# A three-helix minibinder against the co-chaperone HscB homolog

The surface that the binder covers on the co-chaperone protein HscB homolog is mostly helical, with a stretch of loop at one edge. Leucine, methionine and phenylalanine side chains form a nonpolar patch, bordered by arginines, lysines and acidic residues.

Target sequence: MNYFELFGLVEGFELDTRQLAETYRQLQTQFHPDRFATAPEWEQLAAVQRAAQINDAFTTLKAPLRRAEYLLSLRGTELRGEQQTLQDTAFLMQQLEWRERLADLKGETDPERAIKDFRQEIRHDHQLLMQQLTQALATGEDPRAADCVRKLKFVDKLLEELERFEDSLFES

Starting binder, 63 residues: RRRRRSENASLQEALERFIDFLQQPGPDVETAEDLLEEIEEESGRRFTERERELLRTIAEIYQ

In silico complex, binder last:
């Protein structure tokens, strides 16, 4: 039983997050330890294992990149199997230029404005990659979808570093 | 705010060699760091901290 089946969802990248959260609450109530307090030990252990599966499924399905990775794994596609993103030299050079720009933020006269503009540019590319990921998954182009997931991991890492830089400005 | 085209061309050559290495079975972050030192010694070029950050990220994503 896969995570989509556990939640009664159609297998796919796009899903209703409200329905996901509602189903999660229902499943948590159904398998709460209090319901099994007087049950045999084997039934209590089964309930604990089921609760863990429900939690793993929810944390995976609620996060778009983890959802995509999981969906690709169900289709037999491994992210480590192909190195197509490494062959995209233009993408890698863009990533280097963005890391240089991040490092140069210390020298900006208005760093808060520079951070805002930089974040907006990065988020625009993130949105384009997410659209490409959605399309590739819908059309069964799983190697291309895996490439989008890899690229999104690079972009997410850069956004995390930018947030850390921004936080460092307010702590001092 | 000029991009450093000669530095990018040198990085591109290093990336091609790094990519060839990662296509071998069983690369990991520790082995990737050893390869970076080897490339620096053979080329006479030191990678910048930003270049090293990118190469580490590549190794992490493909592990």
């Amino acid at each position: 039983m896969n995570y989509f089946e556990l939640f009664g969802l159609v297998e796919g990248f796009e899903l209703d997050t409200r329905q996901l959260a509602e189903t999660y609450r229902q499943l948590q109530t159904q398998f709460h330890p209090d319901r099994f307090a007087t049950a045999p030990e084997w039934e209590q252990l089964a309930a604990v294992q089921r609760a863990a599966q429900i939690n793993d499924a929810f944390t995976t399905l609620k996060a778009p990149l983890r959802r995509a990775e999981y969906l690709l794994s169900l289709r037999g596609t491994e992210l480590r199997g192909e190195q197509q993103t490494l062959q995209d030299t233009a993408f890698l050079m863009q990533q280097l230029e963005w890391r240089e720009r991040l490092a140069d933020l210390k020298g900006e006269t208005d760093p808060e404005r520079a951070i805002k503009d930089f974040r907006q540019e990065i988020r625009h590319d993130h949105q384009l990659l997410m659209q490409q990921l959605t399309q590739a998954l819908a059309t069964g182009e799983d190697p291309r979808a895996a490439d989008c997931v890899r690229k999104l991991k690079f972009v997410d890492k850069l956004l995390e570093e930018l947030e850390r830089f921004e936080d460092s400005l307010f702590e001092s | 705010r000029r991009r450093r085209r000669s530095e990018n061309a040198s990085l591109q050559e290093a990336l091609e060699r790094f990519i060839d290495f990662l296509q071998q079975p069983g690369p990991d972050v520790e082995t990737a760091e050893d390869l970076l030192e080897e490339i620096e010694e053979e080329s006479g070029r030191r990678f910048t901290e930003r270049e090293r950050e990118l190469l580490r990220t590549i190794a992490e994503i493909y592990q």

Binder helix 1 initially lies against target Leu86, Leu92 and Met93. Helix 3 runs from target Leu96, Arg99, Glu100 and Ala103 across Phe154 to Arg150, Lys153 and Lys157, while helix 2 makes no steady contact.

Every structure and every change in binding described here comes from computation, not measurement. Each variant carries one or more replacements in the binder and is compared with the baseline, the best design up to that point.

## 1. Gln12Asn + Thr48His

For binding to the target, Gln12Asn + Thr48His is predicted to be detrimental. In the baseline, binder Gln12 in helix 1 only grazes target Thr89, and Thr48 sits in a loop without steady target contact. The variant cannot be placed reliably on the target, so its contacts are unknown.

Asparagine is shorter than glutamine and less favorable in a helix, while histidine may disturb the loop leading into helix 3. Either could be responsible, and both are discarded.

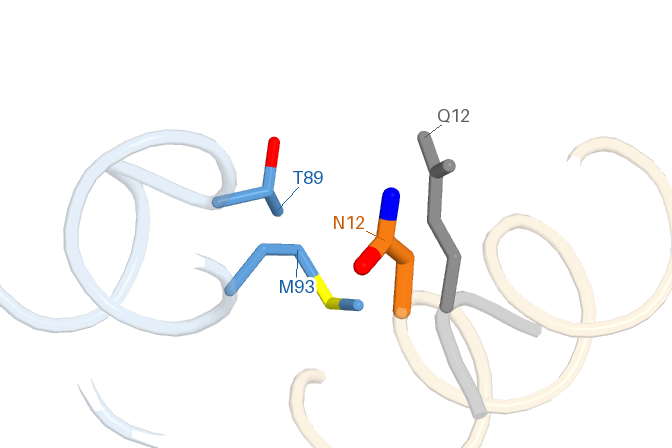
Gln12Asn beside target Thr89 and Met93, with the old side chain in gray, the new one in orange and target residues in blue. Here and below, any dashes link polar atoms that lie close in one sampled model; a bond that most other predictions lack is treated as absent in the text.

## 2. Ile19Leu + Leu22Ala

The predicted binding verdict on Ile19Leu + Leu22Ala is steady. At binder position 19 in helix 1, leucine rests against target Leu86 just as isoleucine does, preserving a nonpolar contact with a side chain of the same size. Position 22 has no lasting target contact as either leucine or alanine. The baseline stands.

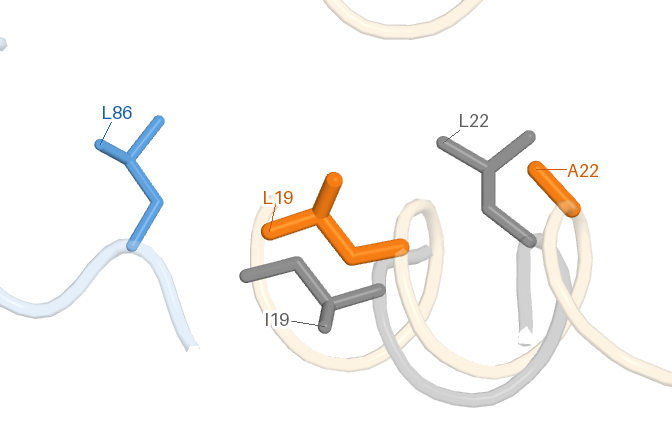
Ile19Leu + Leu22Ala with target Leu86, the old binder superimposed on the new pose.

## 3. Arg3Ser + Tyr62Arg

Should Arg3Ser + Tyr62Arg be adopted, the target is expected to be held more weakly. Binder Arg3, in the N-terminal loop, has no steady partner in the baseline, whereas Tyr62 in helix 3 lies against target Leu86 and Arg150. No dependable pose emerges for the variant.

Arginine at position 62 would remove an aromatic surface and bring positive charge toward target Arg150. That is a plausible cause, although a contribution from Arg3Ser cannot be excluded. Neither replacement is kept.

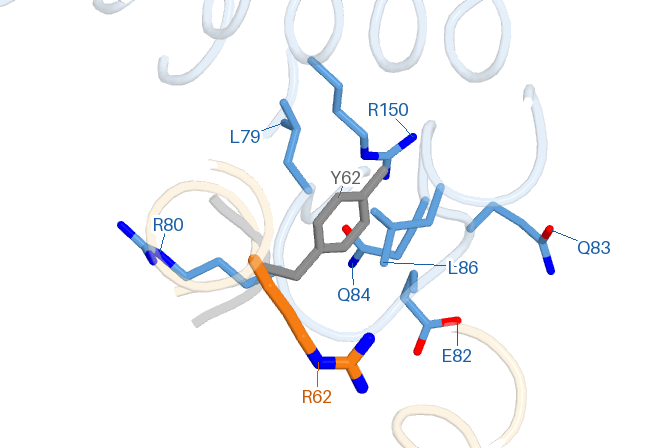
Tyr62Arg among target residues including Arg80, Glu82, Leu86 and Arg150.

## 4. Arg4Lys

The computed binding call for Arg4Lys against the target is no change. This binder loop position keeps its positive charge, and neither side chain engages the target steadily. Elsewhere, a hydrogen bond appears between binder Gln12 and target Thr89, without a net predicted benefit. The baseline retains Arg4.

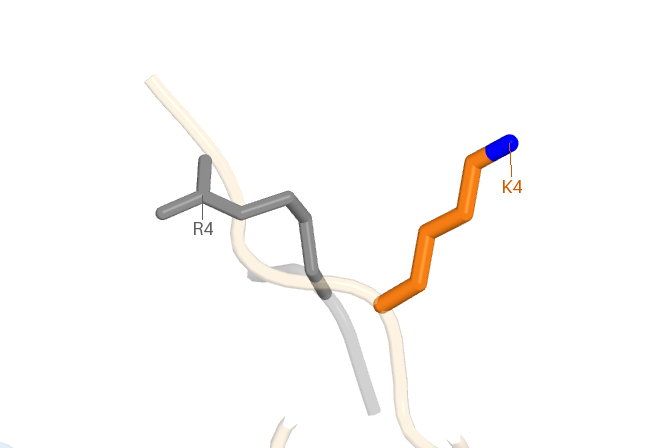
Arg4Lys, with the old binder overlaid on the new pose and no target residue near enough to be drawn.

## 5. Arg50Gln + Leu54Ala

For binding to the target, Arg50Gln + Leu54Ala is modelled as detrimental. Both binder positions belong to helix 3: Arg50 lies across target Arg99, Glu100 and Ala103, and Leu54 meets target Phe154. The variant's placement is too uncertain for new contacts to be assigned.

Trimming leucine to a methyl group would probably leave a gap beside the phenylalanine ring, and glutamine offers less reach than arginine. The two effects cannot be separated, and the pair is dropped.

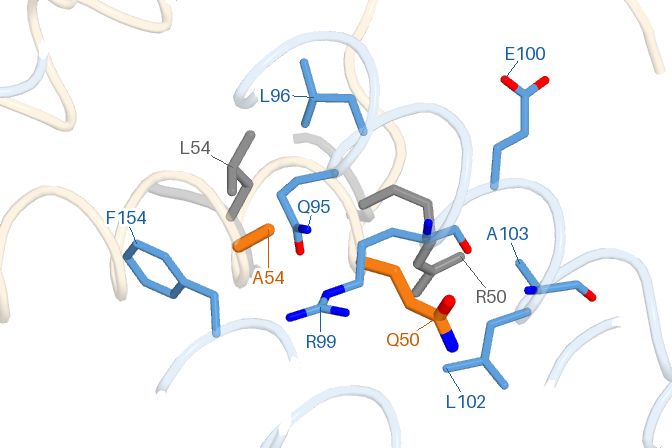
Arg50Gln + Leu54Ala facing target residues including Leu96, Arg99, Glu100, Ala103 and Phe154.

## 6. Arg4His + Leu54Ile

With Arg4His + Leu54Ile in the binder, the predicted verdict is worsened binding. Binder Arg4 has no steady contact to lose, but Leu54 sits against target Phe154. Again, the variant yields no trustworthy pose.

Isoleucine matches leucine in size but branches next to the backbone, so it may fit this spot poorly. Both variants that replace Leu54 fare worse, which suggests a preference for leucine, though each contains a second replacement. The baseline is unchanged.

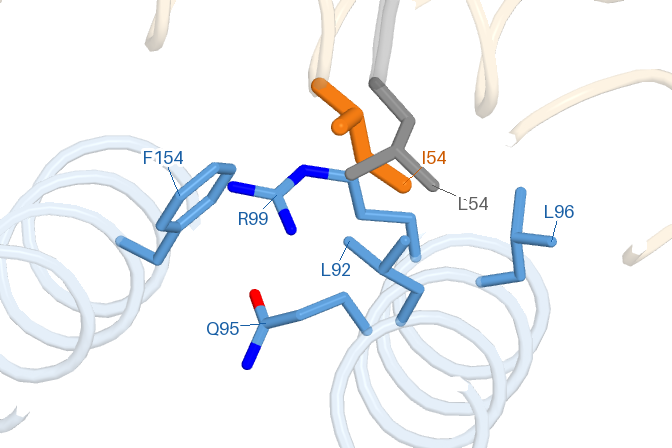
Leu54Ile near target Leu92, Gln95, Leu96, Arg99 and Phe154.

## 7. Gln63Ala

Should Gln63Ala be adopted, the target is predicted to be held about equally tightly. The binder's terminal Gln63 makes a backbone hydrogen bond to target Arg80, whereas alanine merely brushes that residue. A bond at a chain end, where water can readily substitute, probably contributes little. Gln63 remains.

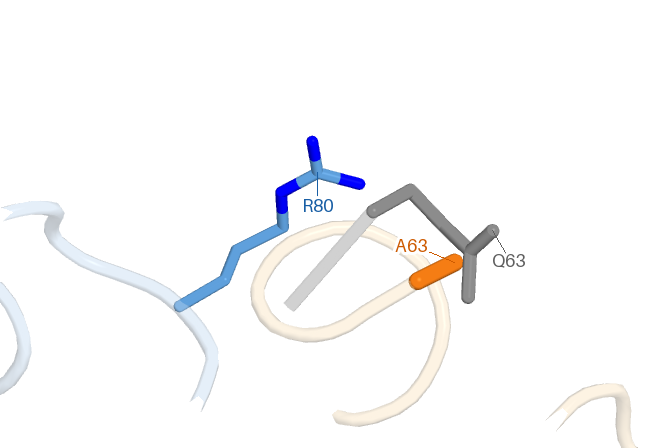
Gln63Ala next to target Arg80.

## 8. Gln12Ile + Arg50Val

The predicted binding call for Gln12Ile + Arg50Val is a gain. In binder helix 1, Ile12 settles against target Thr89, which glutamine hardly reaches. In helix 3, Val50 keeps contact with target Arg99 and Glu100 but gives up Ala103. Binder Leu54 now also meets target Arg99.

Isoleucine offers a nonpolar partner for the threonine methyl group. Valine can lie against the hydrocarbon portions of the charged side chains without placing a positive charge beside Arg99. Either or both may explain the gain, and the pair enters the baseline.

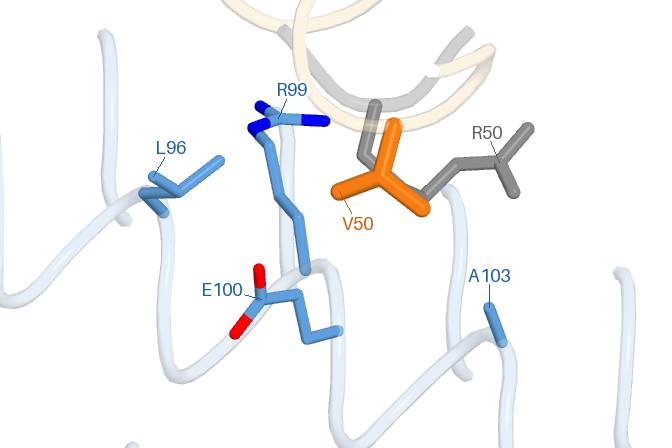
Arg50Val with target Leu96, Arg99, Glu100 and Ala103.

## 9. Ile19Ala

For binding to the target, Ile19Ala is predicted to be neutral. Even alanine at this binder position still touches target Leu86. Together with the earlier leucine variant, this suggests that the contact asks little of side-chain size or branching. Ile19 stays in the baseline.

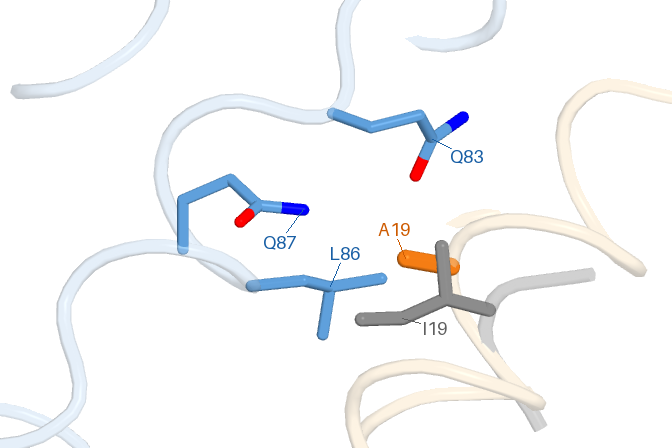
Ile19Ala near target Gln83, Leu86 and Gln87.

## 10. Val50Leu + Tyr62Ile

The computed verdict on Val50Leu + Tyr62Ile is worsened binding. Binder Leu50 touches target Glu100 and Ala103, losing valine's contact with Arg99. In the current baseline, binder Tyr62 hydrogen-bonds to target Thr85 and lies against Leu86, Arg150 and Phe154. Isoleucine retains only Leu86.

Tyrosine combines a broad ring, suited to arginine and phenylalanine neighbors, with a hydroxyl group, and isoleucine supplies neither. This likely contributes to the loss, although the shift at position 50 may also matter. Neither replacement is carried forward.

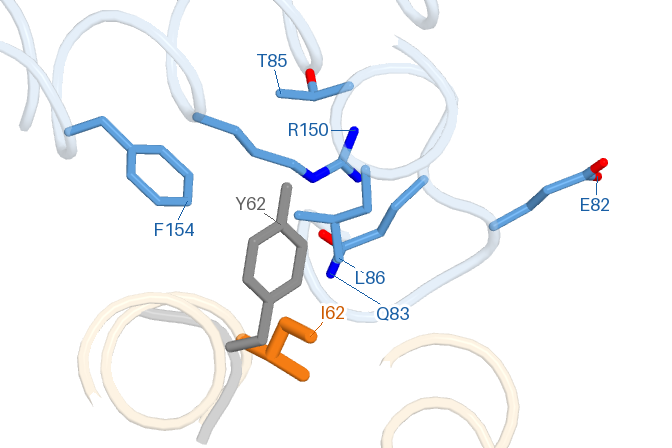
Tyr62Ile among target residues including Thr85, Leu86, Arg150 and Phe154.

## 11. Arg1Pro

Should Arg1Pro be adopted, the target is expected to be held about as tightly as before. Binder Arg1 makes only glancing contact with target Glu100, and proline makes no steady contact. Binder Arg2 gains a salt bridge to target Asp104, while binder Glu51 comes close to the like charge of target Glu100. The attraction and repulsion may offset each other. Arg1 is retained.

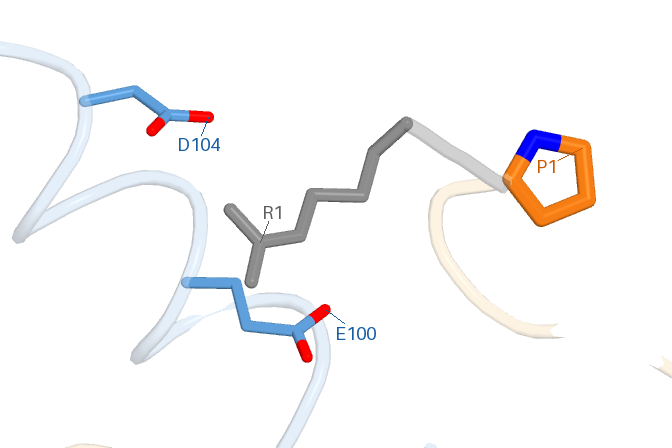
Arg1Pro near target Glu100 and Asp104.

## 12. Leu15Trp + Ser43Leu

The modelled binding call for Leu15Trp + Ser43Leu is a gain. Binder Leu15 in helix 1 reaches only target Leu92, whereas tryptophan spreads over Leu92, Met93 and Leu96. Binder Leu11 loses its contact with target Met93, and binder Ile61 gains one with target Arg150. Position 43 in helix 2 has no steady target contact before or after.

The wider coverage of the nonpolar patch by the indole ring is the most evident explanation, but Leu43 could help indirectly by stabilizing its helix. Both replacements join the baseline.

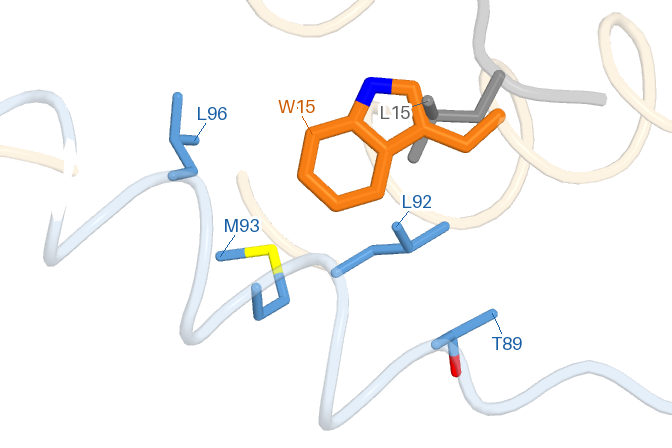
Leu15Trp against target Thr89, Leu92, Met93 and Leu96.

## 13. Ile39Leu

For binding to the target, Ile39Leu is predicted to be beneficial. Neither side chain at this position in binder helix 2 touches the target steadily, so the contacts do not explain the result. Leucine generally suits helices better than isoleucine and may help support the binding face. Leu39 is carried forward.

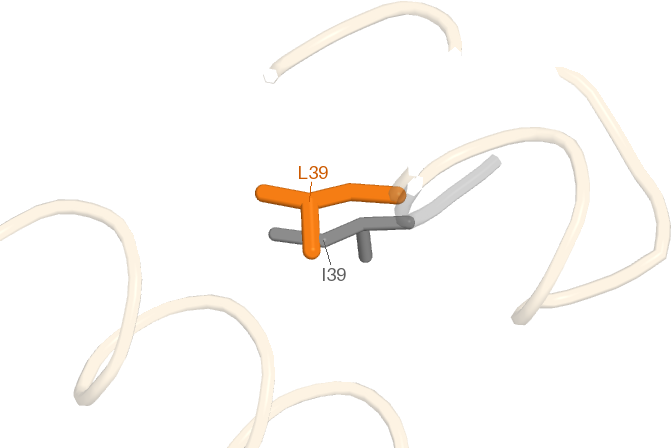
Ile39Leu, with no target residue close enough to be drawn.

## 14. Leu35Met + Thr57Val

The predicted verdict on Leu35Met + Thr57Val is greatly worsened binding. Binder position 35 in helix 2 lacks steady target contact in either form. In helix 3, Val57 keeps threonine's contact with target Phe154 and adds Lys157. Binder Leu54 picks up target Gln95, while the salt bridge from binder Arg2 to target Asp104, present in the current baseline, disappears.

These modest shifts do not clearly account for so large a loss. A flexible methionine might unsettle the binder's own packing, but this variant alone cannot assign the cause. The pair is discarded.

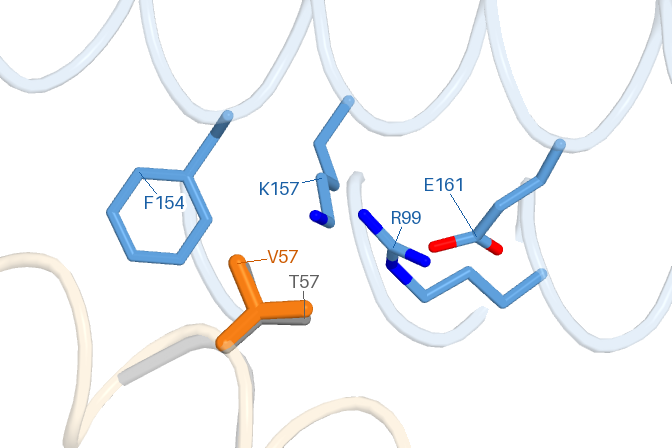
Thr57Val with target Arg99, Phe154, Lys157 and Glu161.

## 15. Arg2Asn

Should Arg2Asn be adopted, the target is predicted to be held far more weakly. Short, uncharged asparagine cannot reproduce the salt bridge from binder Arg2 to target Asp104, and it finds no other steady partner.

The changes extend beyond the loop. Binder Trp15 loses target Met93 and Leu96, and binder Glu51 also loses Leu96. Binder Leu11 now touches target Leu96, and binder Leu54 touches Leu92. The loss may therefore reflect a reseating of the binder across the nonpolar patch. Arg2 is kept.

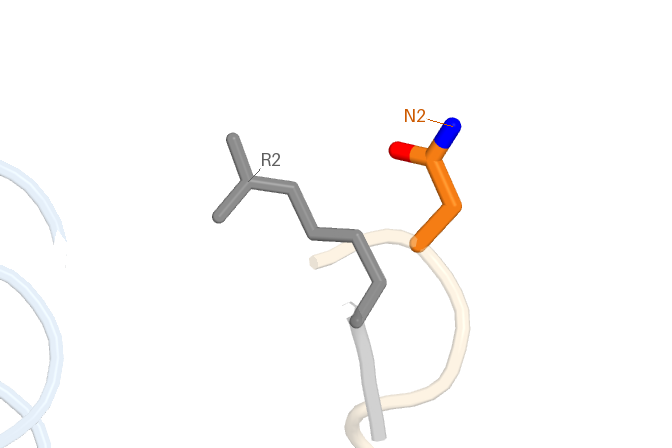
Arg2Asn, with the old binder superimposed on the new pose and no target residue within drawing range.

## 16. Thr57Val

The computed binding call for Thr57Val on its own is no change. Valine, similar in shape to threonine, again touches target Phe154 and Lys157, and the baseline keeps Thr57. This points to Leu35Met, alone or in combination with valine, as the source of the large loss in variant 14.

The salt bridge between binder Arg2 and target Asp104 disappears here too, with no evident penalty. Its absence alone is thus unlikely to explain variant 15, where the nonpolar contacts also rearrange.

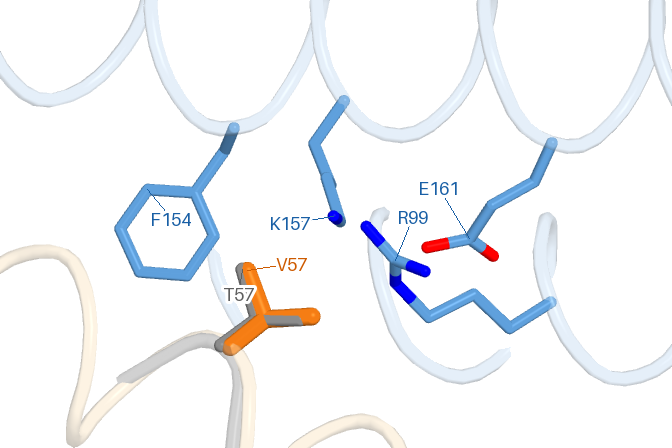
Thr57Val beside target Arg99, Phe154, Lys157 and Glu161.

## The resulting design

The best design overall is variant 13, which carries Gln12Ile + Leu15Trp + Ile39Leu + Ser43Leu + Arg50Val. It is predicted to bind far better than the starting design, and its interface is modelled with confidence.

Final binder: RRRRRSENASLIEAWERFIDFLQQPGPDVETAEDLLEELEEELGRRFTEVERELLRTIAEIYQ

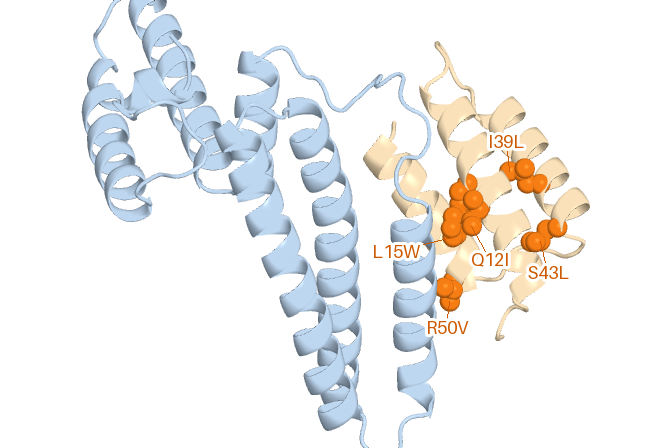
The whole final complex, with the target in pale blue, the binder in pale orange and side chains that differ from the start as orange spheres.

## What this target asks of a binder

The predictions favor broad nonpolar coverage of target Thr89, Leu92, Met93, Leu96 and Phe154. Binder helix 1 provides it through aliphatic Ile12 and a large aromatic at position 15, although each arrives with a second replacement. Helix 3 contributes Leu54, Ile58 and Ile61 around target Phe154, compact Val50 against target Arg99 and Glu100, and the Tyr62 ring against target Arg150 and Phe154.

At the rim, the final model pairs opposite charges: binder Arg2 with target Asp104, binder Arg3 with target Glu100, and binder Glu60 with target Lys157. Among these, only position 2 is varied alone, and arginine is strongly favored over asparagine. Binder Glu53 remains near target Glu161, a possible repulsion that is untested. Away from the interface, the predictions favor leucine at binder positions 35 and 39, while positions 1, 4, 19, 57 and 63 tolerate the single replacements tried.

The predictions argue against Arg2Asn and Leu35Met most strongly. On the less direct evidence of paired replacements, they also favor avoiding a smaller or β-branched side chain at binder position 54 and preserving the aromatic ring at position 62.